The target is alkylmercury lyase from Actinomycetes.

Target sequence: MTATDQALTYLLSPARSGIDPELFVPLLRLLAEGEPVTVAELATASGRSEDTVRQGLAAVPDTEYDDEGRIIGLALTMRPTPHRFTLAGEQLYTWCALDTLFFPALIGKAATIESTSPGSGTLIRVMTGADGTVTSVQPATAVVSIISHPGTGPVRSSFCNQVHYFASREDAQPWLDSHPDGEVLDIEAAHRAGAAMASALLAAAATRAPAAQDSCC

Starting binder: DDDDDDDDEEEMAEELIESLDEEAEKMQANGGGPDPFFFFYMILVIFIIVEERYEKRKEEREEKKKKK

Here is the predicted structure of the unmutated complex.
Amino acid sequence: MTATDQALTYLLSPARSGIDPELFVPLLRLLAEGEPVTVAELATASGRSEDTVRQGLAAVPDTEYDDEGRIIGLALTMRPTPHRFTLAGEQLYTWCALDTLFFPALIGKAATIESTSPGSGTLIRVMTGADGTVTSVQPATAVVSIISHPGTGPVRSSFCNQVHYFASREDAQPWLDSHPDGEVLDIEAAHRAGAAMASALLAAAATRAPAAQDSCC
Amino acid sequence: DDDDDDDDEEEMAEELIESLDEEAEKMQANGGGPDPFFFFYMILVIFIIVEERYEKRKEEREEKKKKK
């Protein structure tokens, strides 16, 4: 394990990040099946109580629910966004472009991604294998935007909504001009980062010692 | 030293941790921590930035070595 792998594993631990990978990963996998997810189903899949599940979801105010109170979106969503994300025939969406490169390895399914550039309106198509390997990028010049200093507040409005696919660096230039904290990544760089984060997140979940059912840690 | 790949990788790891700590302090100074998903995406962004700096420094060292 490299020094950077150790750093990512440390940073993604629940005590440091507040992320519970044993809650989040099962939720992604259930959502990927294309059906709304009940709190009871997530509790069973995650090994958490329903109260813990409710608290975890409430900590993310942008979590999406249907009229029956079932979960339909948290980063991976059934509600349409510019980022169409198809897994094993289930047509879903993501809150941001980076999610599309991050989630296939976490879910363990090949993905077809179709996203419209907010600059040119060009449709960007990306395909991944079940291990998250990018197998196709059209146009080959496609890039992904990020911002380095998002504001505070709900993650979707403060960060996710600024993370787009663009057909090229030139296509992204007007956005870059209006976002001084913005950067663009080629798909290889975006995929490499997403794969490293997915691997570290899964590793952090696997190395957690069993707890005595409480916060004695 | 500066050109040692082992030292550069440890420096990358330290910079990643330090950069996240700085961002966490800024968030608390602005009146409250964000949700856990916000921290998750901040880790991702900072890792991308640190990794790009690391790769640029490696490429520059390789170009200087070629000129010898």

Every structure and outcome here comes from computation, and no affinity has been measured.

## Mutant 1

What does L20E/D21E/D35L do to the starting binder? It brings a large predicted loss, and no reliable complex emerges. In the starting design, binder Leu20 rests against target Leu11, Asp21 forms a salt bridge with target Arg16, and Asp35 meets target Pro61. Placing a charge beside Leu11 may be costly, though the three substitutions cannot be separated.

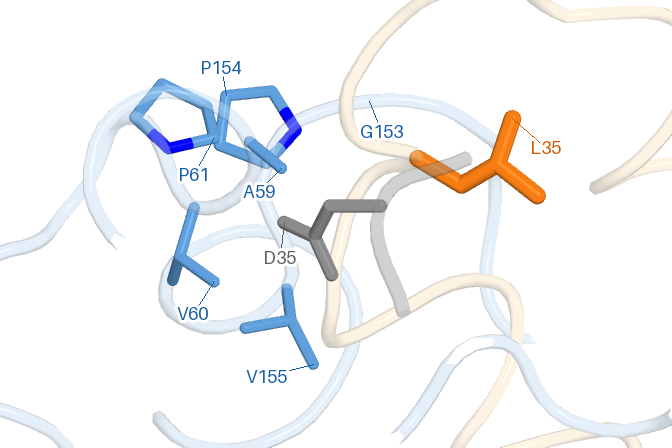
D35L overlaid on the starting pose near target Ala59, Pro61 and Val155, with the old side chain gray, the new one orange and target residues blue. Throughout, dashed lines are the polar contacts of just the one model drawn; the description keeps to bonds found in a majority of the models.

## Mutant 2

How about L20V/A24E/D35T? This is predicted to be beneficial, and it becomes the template for further substitutions. Binder Val20 keeps the hydrophobic contact with target Leu11, while Thr35 gives up target Pro61 and only grazes Ala59. Binder Glu24 forms a salt bridge with target Arg16 where alanine had no lasting partner, a plausible source of the gain.

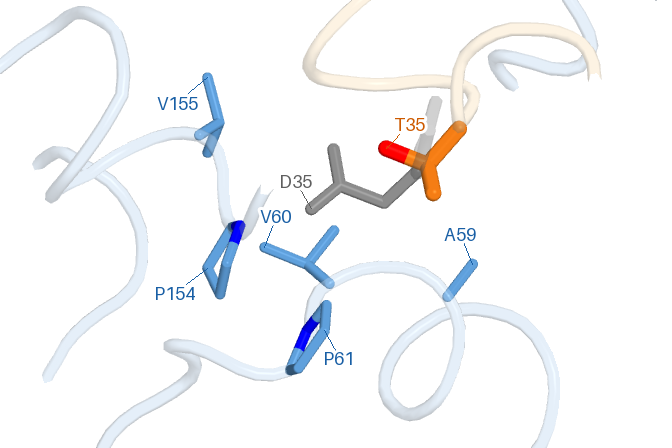
D35T beside target Ala59, Val60 and Pro61.

## Mutant 3

Can the template accept E9Y/E24Y/F39L? The mutant is predicted to be severely damaging, with no dependable binding geometry. In the template, binder Glu9 hydrogen bonds to target Thr2 and Thr4, Glu24 pairs with target Arg16, and Phe39 lies along target Arg16 and Ser17. Losing both carboxylates probably removes useful polar anchors.

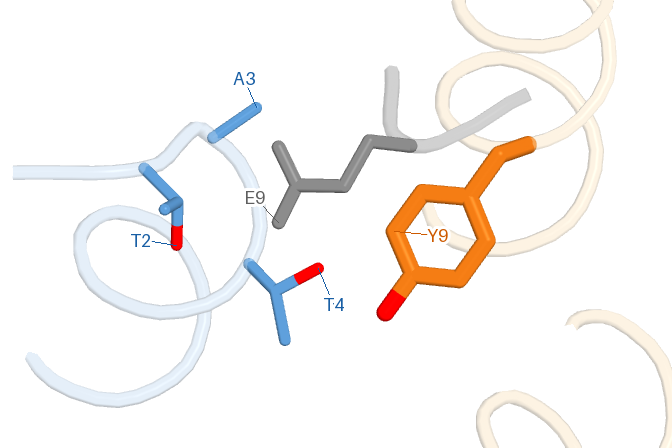
E9Y overlaid on the template's pose near target Thr2, Ala3 and Thr4.

## Mutant 4

What follows from T35S/F38Q/L44F? A predicted gain, making this the new template. Binder Leu44 touched target Leu98 and Met197; Phe44 also reaches Phe102, Ala193 and Gly194, suggesting that the ring fills this hydrophobic pocket better. Binder Gln38 gives up phenylalanine's contacts with target Pro150 through Thr152, but keeps Val155 and hydrogen bonds to the Gly153 backbone. Binder Ser35 remains marginal. Either of the larger changes could account for the gain.

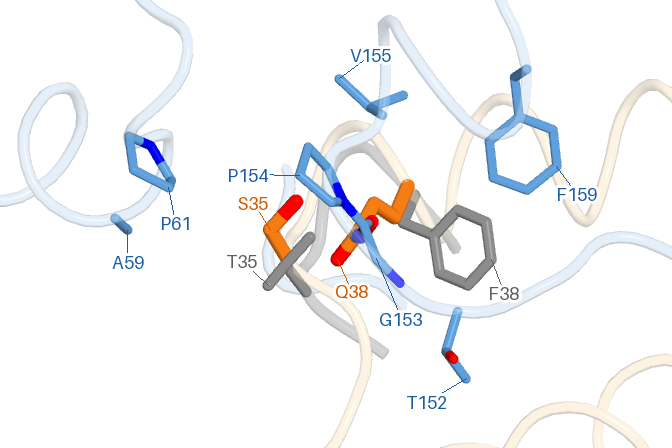
F38Q and T35S near target Ala59, Gly153 and Val155.

## Mutant 5

Does L16I/V20I/F37Y make a difference? It is predicted to be neutral, so the template stays. Binder Ile16 loses leucine's contact with target Leu8 and only brushes Thr4 and Leu11, while Ile20 still meets Leu11. Binder Tyr37 retains target Phe24, Val60 and Leu74 and adds Val155. These conservative changes seem to be accommodated, or to offset one another.

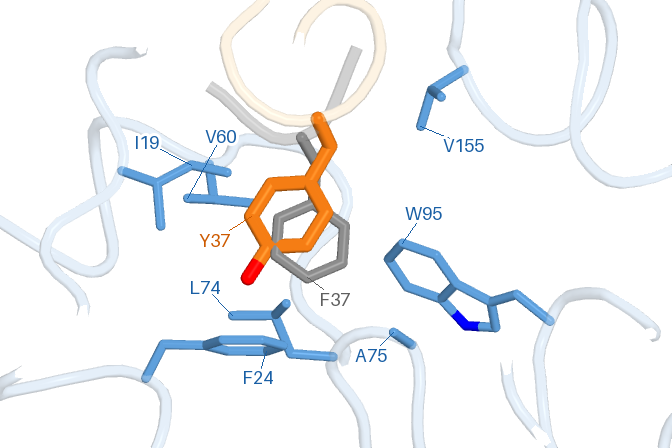
F37Y among target Phe24, Val60, Leu74 and Val155.

## Mutant 6

And S35N/F37M/M42Q? These substitutions are predicted to be tolerated, without improving on the template. Binder Asn35 gains a hydrogen bond to target Asp62, and Gln42 reaches target Pro150. Binder Met37 keeps target Val60 and Leu74 but trades Phe24 for Trp95, so this site apparently does not require a ring. Meanwhile binder Gln38 loses its backbone hydrogen bond, perhaps cancelling the additions.

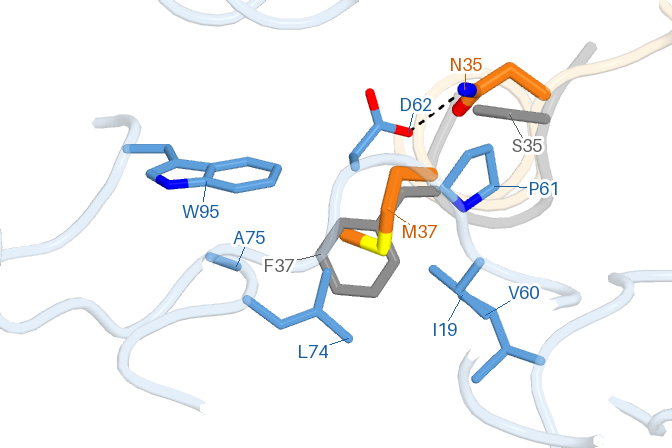
F37M and S35N near target Val60, Asp62, Leu74 and Trp95.

## Mutant 7

Where does E10A/I43Y/E51S leave the binder? It is expected to be a much weaker binder. Binder position 10 only skims target Ala3 either way, but Ser51 loses the salt bridge to target Arg192. Binder Ile43 sat against target Leu11 and Met197; Tyr43 leaves Met197 for Arg16 and Ser17. Despite a new hydrogen bond to the Arg16 backbone, the ring may be too bulky for the original space.

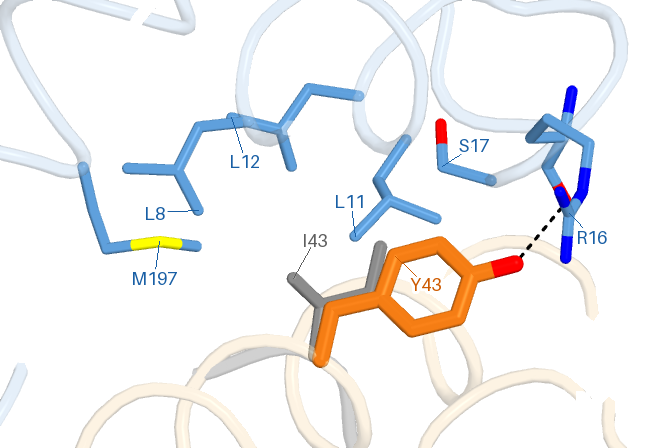
I43Y near target Leu11, Arg16, Ser17 and Met197.

## Mutant 8

What happens with L16A/F44L/E52N? The result is a large predicted loss. Binder Ala16 no longer reaches target Leu8 or Leu11, and Leu44 keeps only Ala193 and Met197 from phenylalanine's pocket. Binder Asn52 removes a like-charge pairing with target Glu183, but any relief appears outweighed by the loss of hydrophobic contact on both binder helices.

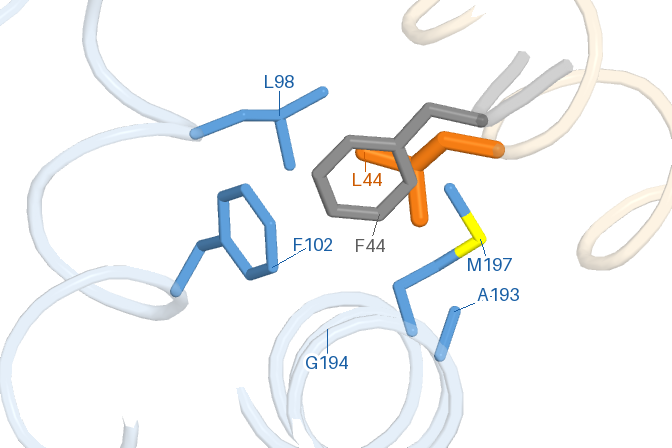
F44L near target Leu98, Phe102, Ala193 and Met197.

## Mutant 9

How does F40W/I49Q/E51D fare? It is predicted to be deleterious. Binder Trp40 keeps target Leu12 and Ile19 but exchanges Phe102 and Met197 for Phe24 and Leu201, which suggests that the larger ring sits less well. Binder Gln49 swaps a contact with target Ser148 for a hydrogen bond to Glu183, and Asp51 preserves the salt bridge to target Arg192, though its shorter reach could also matter.

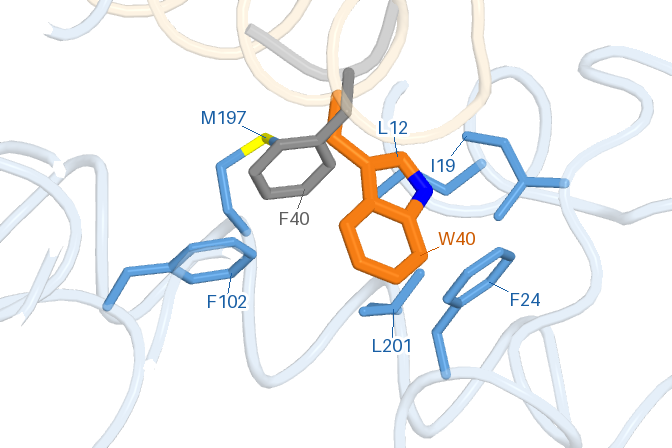
F40W among target Leu12, Ile19, Phe24, Phe102 and Leu201.

## Mutant 10

What should we expect of I17L/P36A/I43F? This mutant is predicted to be strongly deleterious. Binder Leu17 meets target Ala7, Tyr10 and Leu11 just as isoleucine did, while Ala36 keeps target Gly18 but loses Ile19. Binder Phe43 repeats tyrosine's shift from target Met197 toward Arg16 and Ser17, strengthening the suspicion that aromatics fit poorly here.

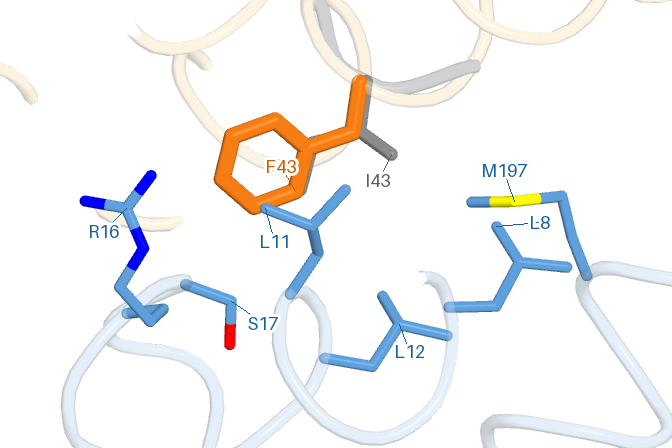
I43F near target Leu11, Arg16, Ser17 and Met197.

## Mutant 11

What is the effect of E10R/F37Y/E51V? A steep predicted loss, with no trustworthy placement of the binder. Tyr37 was tolerated in mutant 5, which directs suspicion to the other substitutions. Binder Val51 cannot form glutamate's salt bridge with target Arg192, and Arg10 reverses a charge at the interface's edge, near target Ala3.

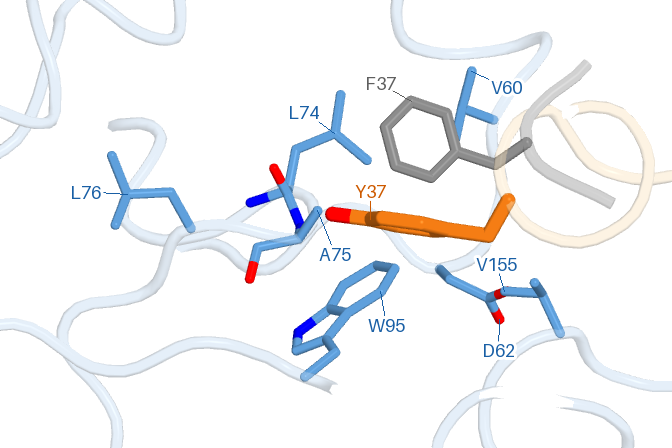
F37Y overlaid on the template's pose near target Val60, Leu74 and Trp95.

## Mutant 12

Is E10L/E24M/F37L an improvement? It is predicted to be highly damaging, and the docking becomes uncertain. Binder Met24 cannot pair with target Arg16 as glutamate did, and Leu37 replaces the ring that met target Phe24, Val60 and Leu74. Yet earlier designs docked without either feature, and binder Glu10 had little contact, so the contacts do not fully explain this.

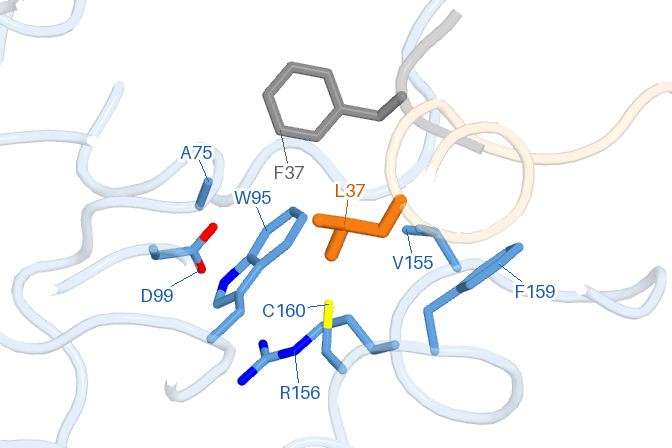
F37L overlaid on the template's pose, with target Trp95, Val155 and Phe159.

## Mutant 13

What comes of P36I/F44M/E51D? This is expected to be a weaker binder. Binder Met44 retains target Leu98, Phe102 and Met197 but loses Ala193 and Gly194. Binder Ile36 shifts from target Gly18 toward Pro21, and the unchanged Phe40 loses target Phe102 and Met197. With Asp51 still paired to target Arg192, a loosened hydrophobic core is a reasonable explanation.

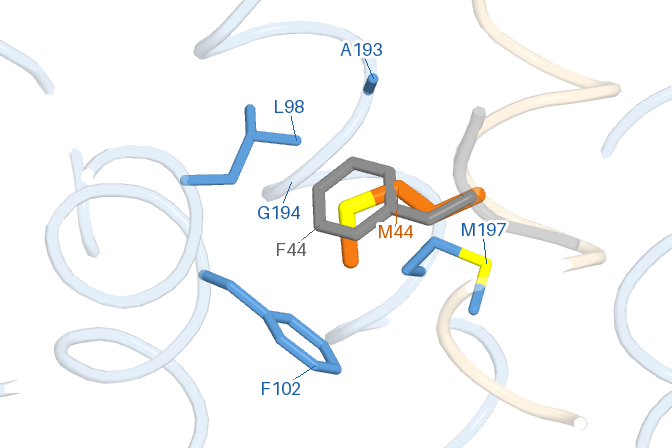
F44M near target Leu98, Phe102, Ala193 and Met197.

## Mutant 14

How does the binder respond to A13F/M27T/Q38F? With a large predicted loss and no well-defined complex. Binder Phe38 gives up glutamine's hydrogen bond to target Gly153, but the starting design docked with that same ring. Binder Met27 had only slight contact with target Pro150 and Gly151. The likelier problem is Phe13, which may not fit where the binder's small alanine met target Ala3.

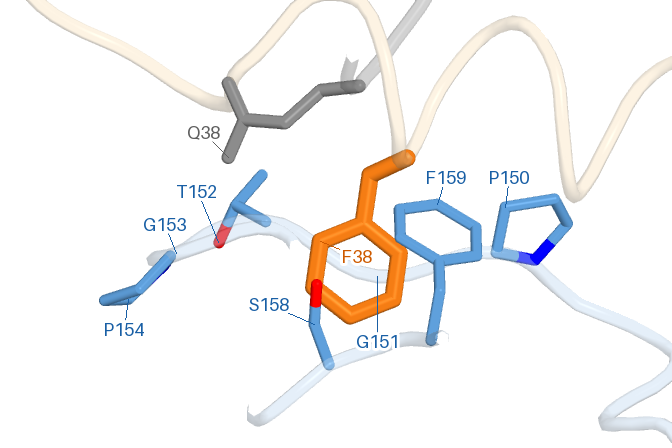
Q38F overlaid on the template's pose near target Pro150, Gly151 and Gly153.

## Mutant 15

Would L16D/Y41F/E52L help? It is predicted to be very deleterious, leaving no credible bound arrangement. Binder Asp16 puts a charge where leucine met target Leu8 and Leu11, and Phe41 lacks the hydroxyl that hydrogen bonded to target Asp99. Either could outweigh removing binder Glu52 from beside target Glu183.

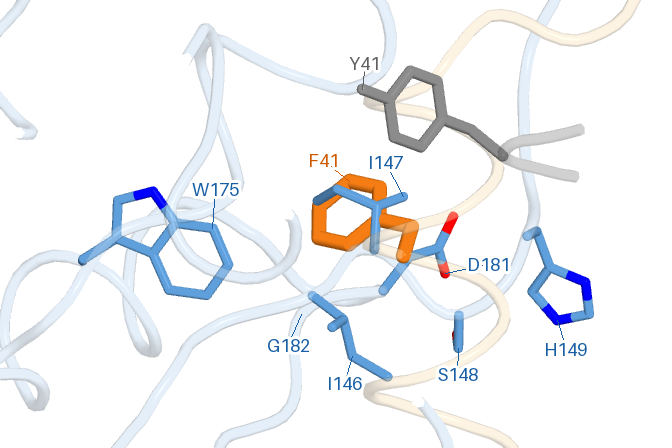
Y41F overlaid on the template's pose, with target Ile146, Ser148 and His149.

## Mutant 16

What about D7E/I17L/I43V? This is predicted to be advantageous and becomes the template. Binder position 7 has no lasting target contact before or after, Leu17 retains target Ala7, Tyr10 and Leu11, and Val43 retains target Leu11 and Met197. Elsewhere, binder Phe37 gains target Ile19, Phe39 gains Leu11 and Glu9 hydrogen bonds to Thr2, while Phe47 loses Met197. The smaller valine may let its neighbours settle closer, although no mutant isolates it.

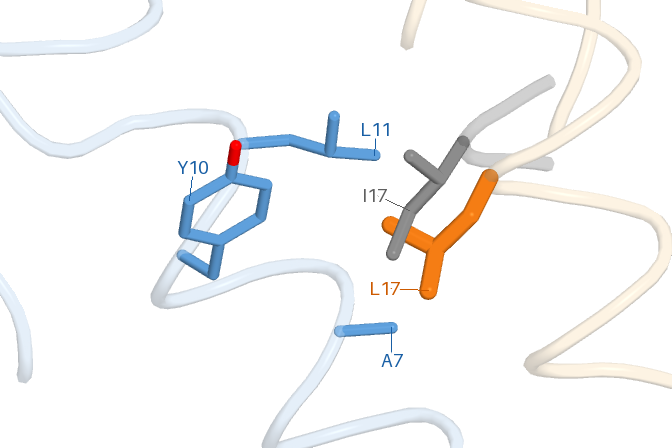
I17L beside target Ala7, Tyr10 and Leu11.

## Mutant 17

What does D21F/E23D/F44N bring? A large predicted loss, with the binder's position unresolved. Binder Phe21 cannot keep aspartate's salt bridge to target Arg16, and Asp23 shortens the side chain that hydrogen bonded to target His149. Binder Asn44 puts a small polar group where phenylalanine met target Leu98, Phe102 and Met197, probably a poor chemical match.

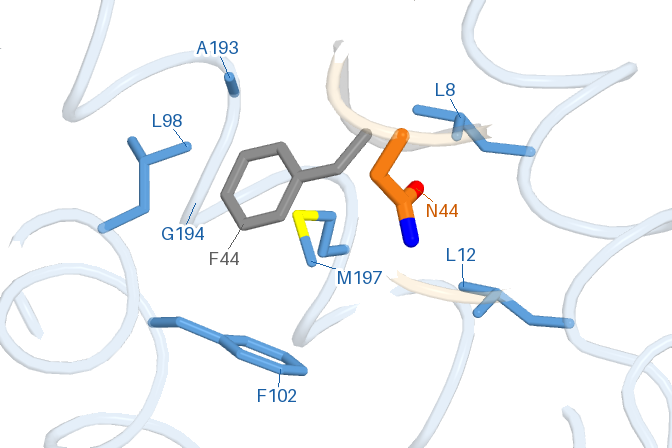
F44N near target Leu98, Phe102, Ala193 and Met197.

## Mutant 18

How is V20E/P36G/F39M likely to behave? It is expected to be a far weaker binder, and no convincing complex forms. As in mutant 1, binder Glu20 replaces a hydrophobic partner of target Leu11. Binder Gly36 removes the proline that met target Gly18 and may loosen the start of the second helix. Binder Met39 replaces the ring spanning target Leu11, Arg16 and Ser17.

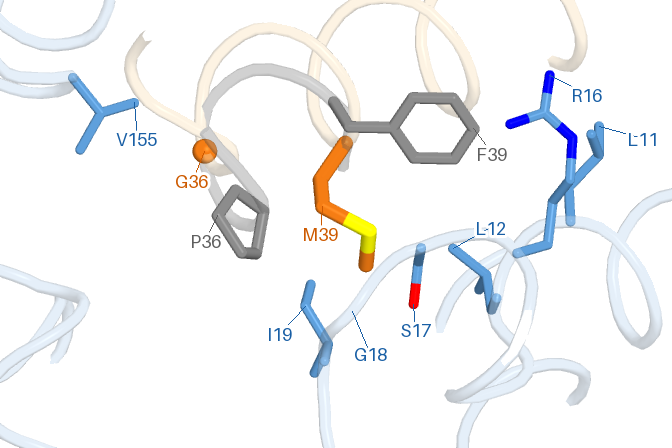
P36G and F39M overlaid on the template's pose near target Leu11, Arg16, Ser17 and Gly18.

## What the target wants

Mutant 16 is the best design overall and is expected to be a much stronger binder than the start. It carries D7E/I17L/L20V/A24E/D35S/F38Q/I43V/L44F.

Final binder: DDDDDDEDEEEMAEELLESVDEEEEKMQANGGGPSPFQFFYMVFVIFIIVEERYEKRKEEREEKKKKK

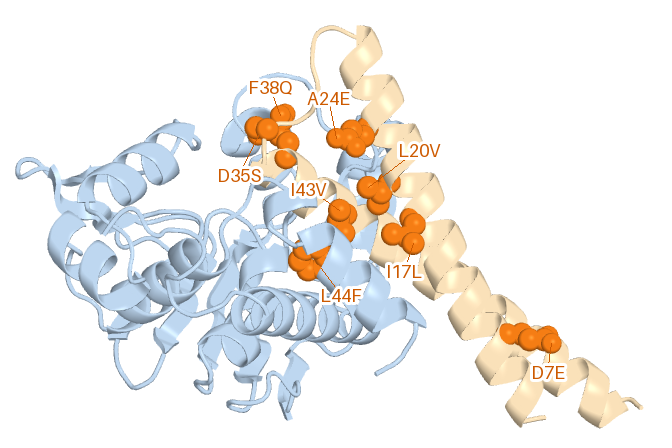
The whole final complex, with the target pale blue, the binder pale orange and side chains that differ from the start as orange spheres.

The predictions favor a hydrophobic core of well-matched sizes, although every substitution was judged in company with others. On the binder's second helix, they favor Phe44 against target Leu98, Phe102 and Met197, with Phe40 beside it and a compact aliphatic side chain at 43. Binder position 37 accepts phenylalanine, tyrosine or methionine against target Val60 and Leu74. Pro36 and Phe39 appear worth keeping, while the untested Val45, Phe47 and Ile48 extend the core. On the first helix, binder positions 16, 17 and 20 suit aliphatic side chains around target Leu11, and position 13 probably needs to stay small.

Around that core, the predictions favor specific polar partners: binder Asp21 and Glu24 for target Arg16, Glu51 for target Arg192, Tyr41 for target Asp99, Gln38 for the target backbone at Gly153, Glu9 for target Thr2 and Thr4, and Glu23 for target His149. They argue against charges at binder positions 16 and 20, aromatics at 43, tryptophan at 40, smaller or polar side chains at 44, and giving up the acids that face the target's arginines.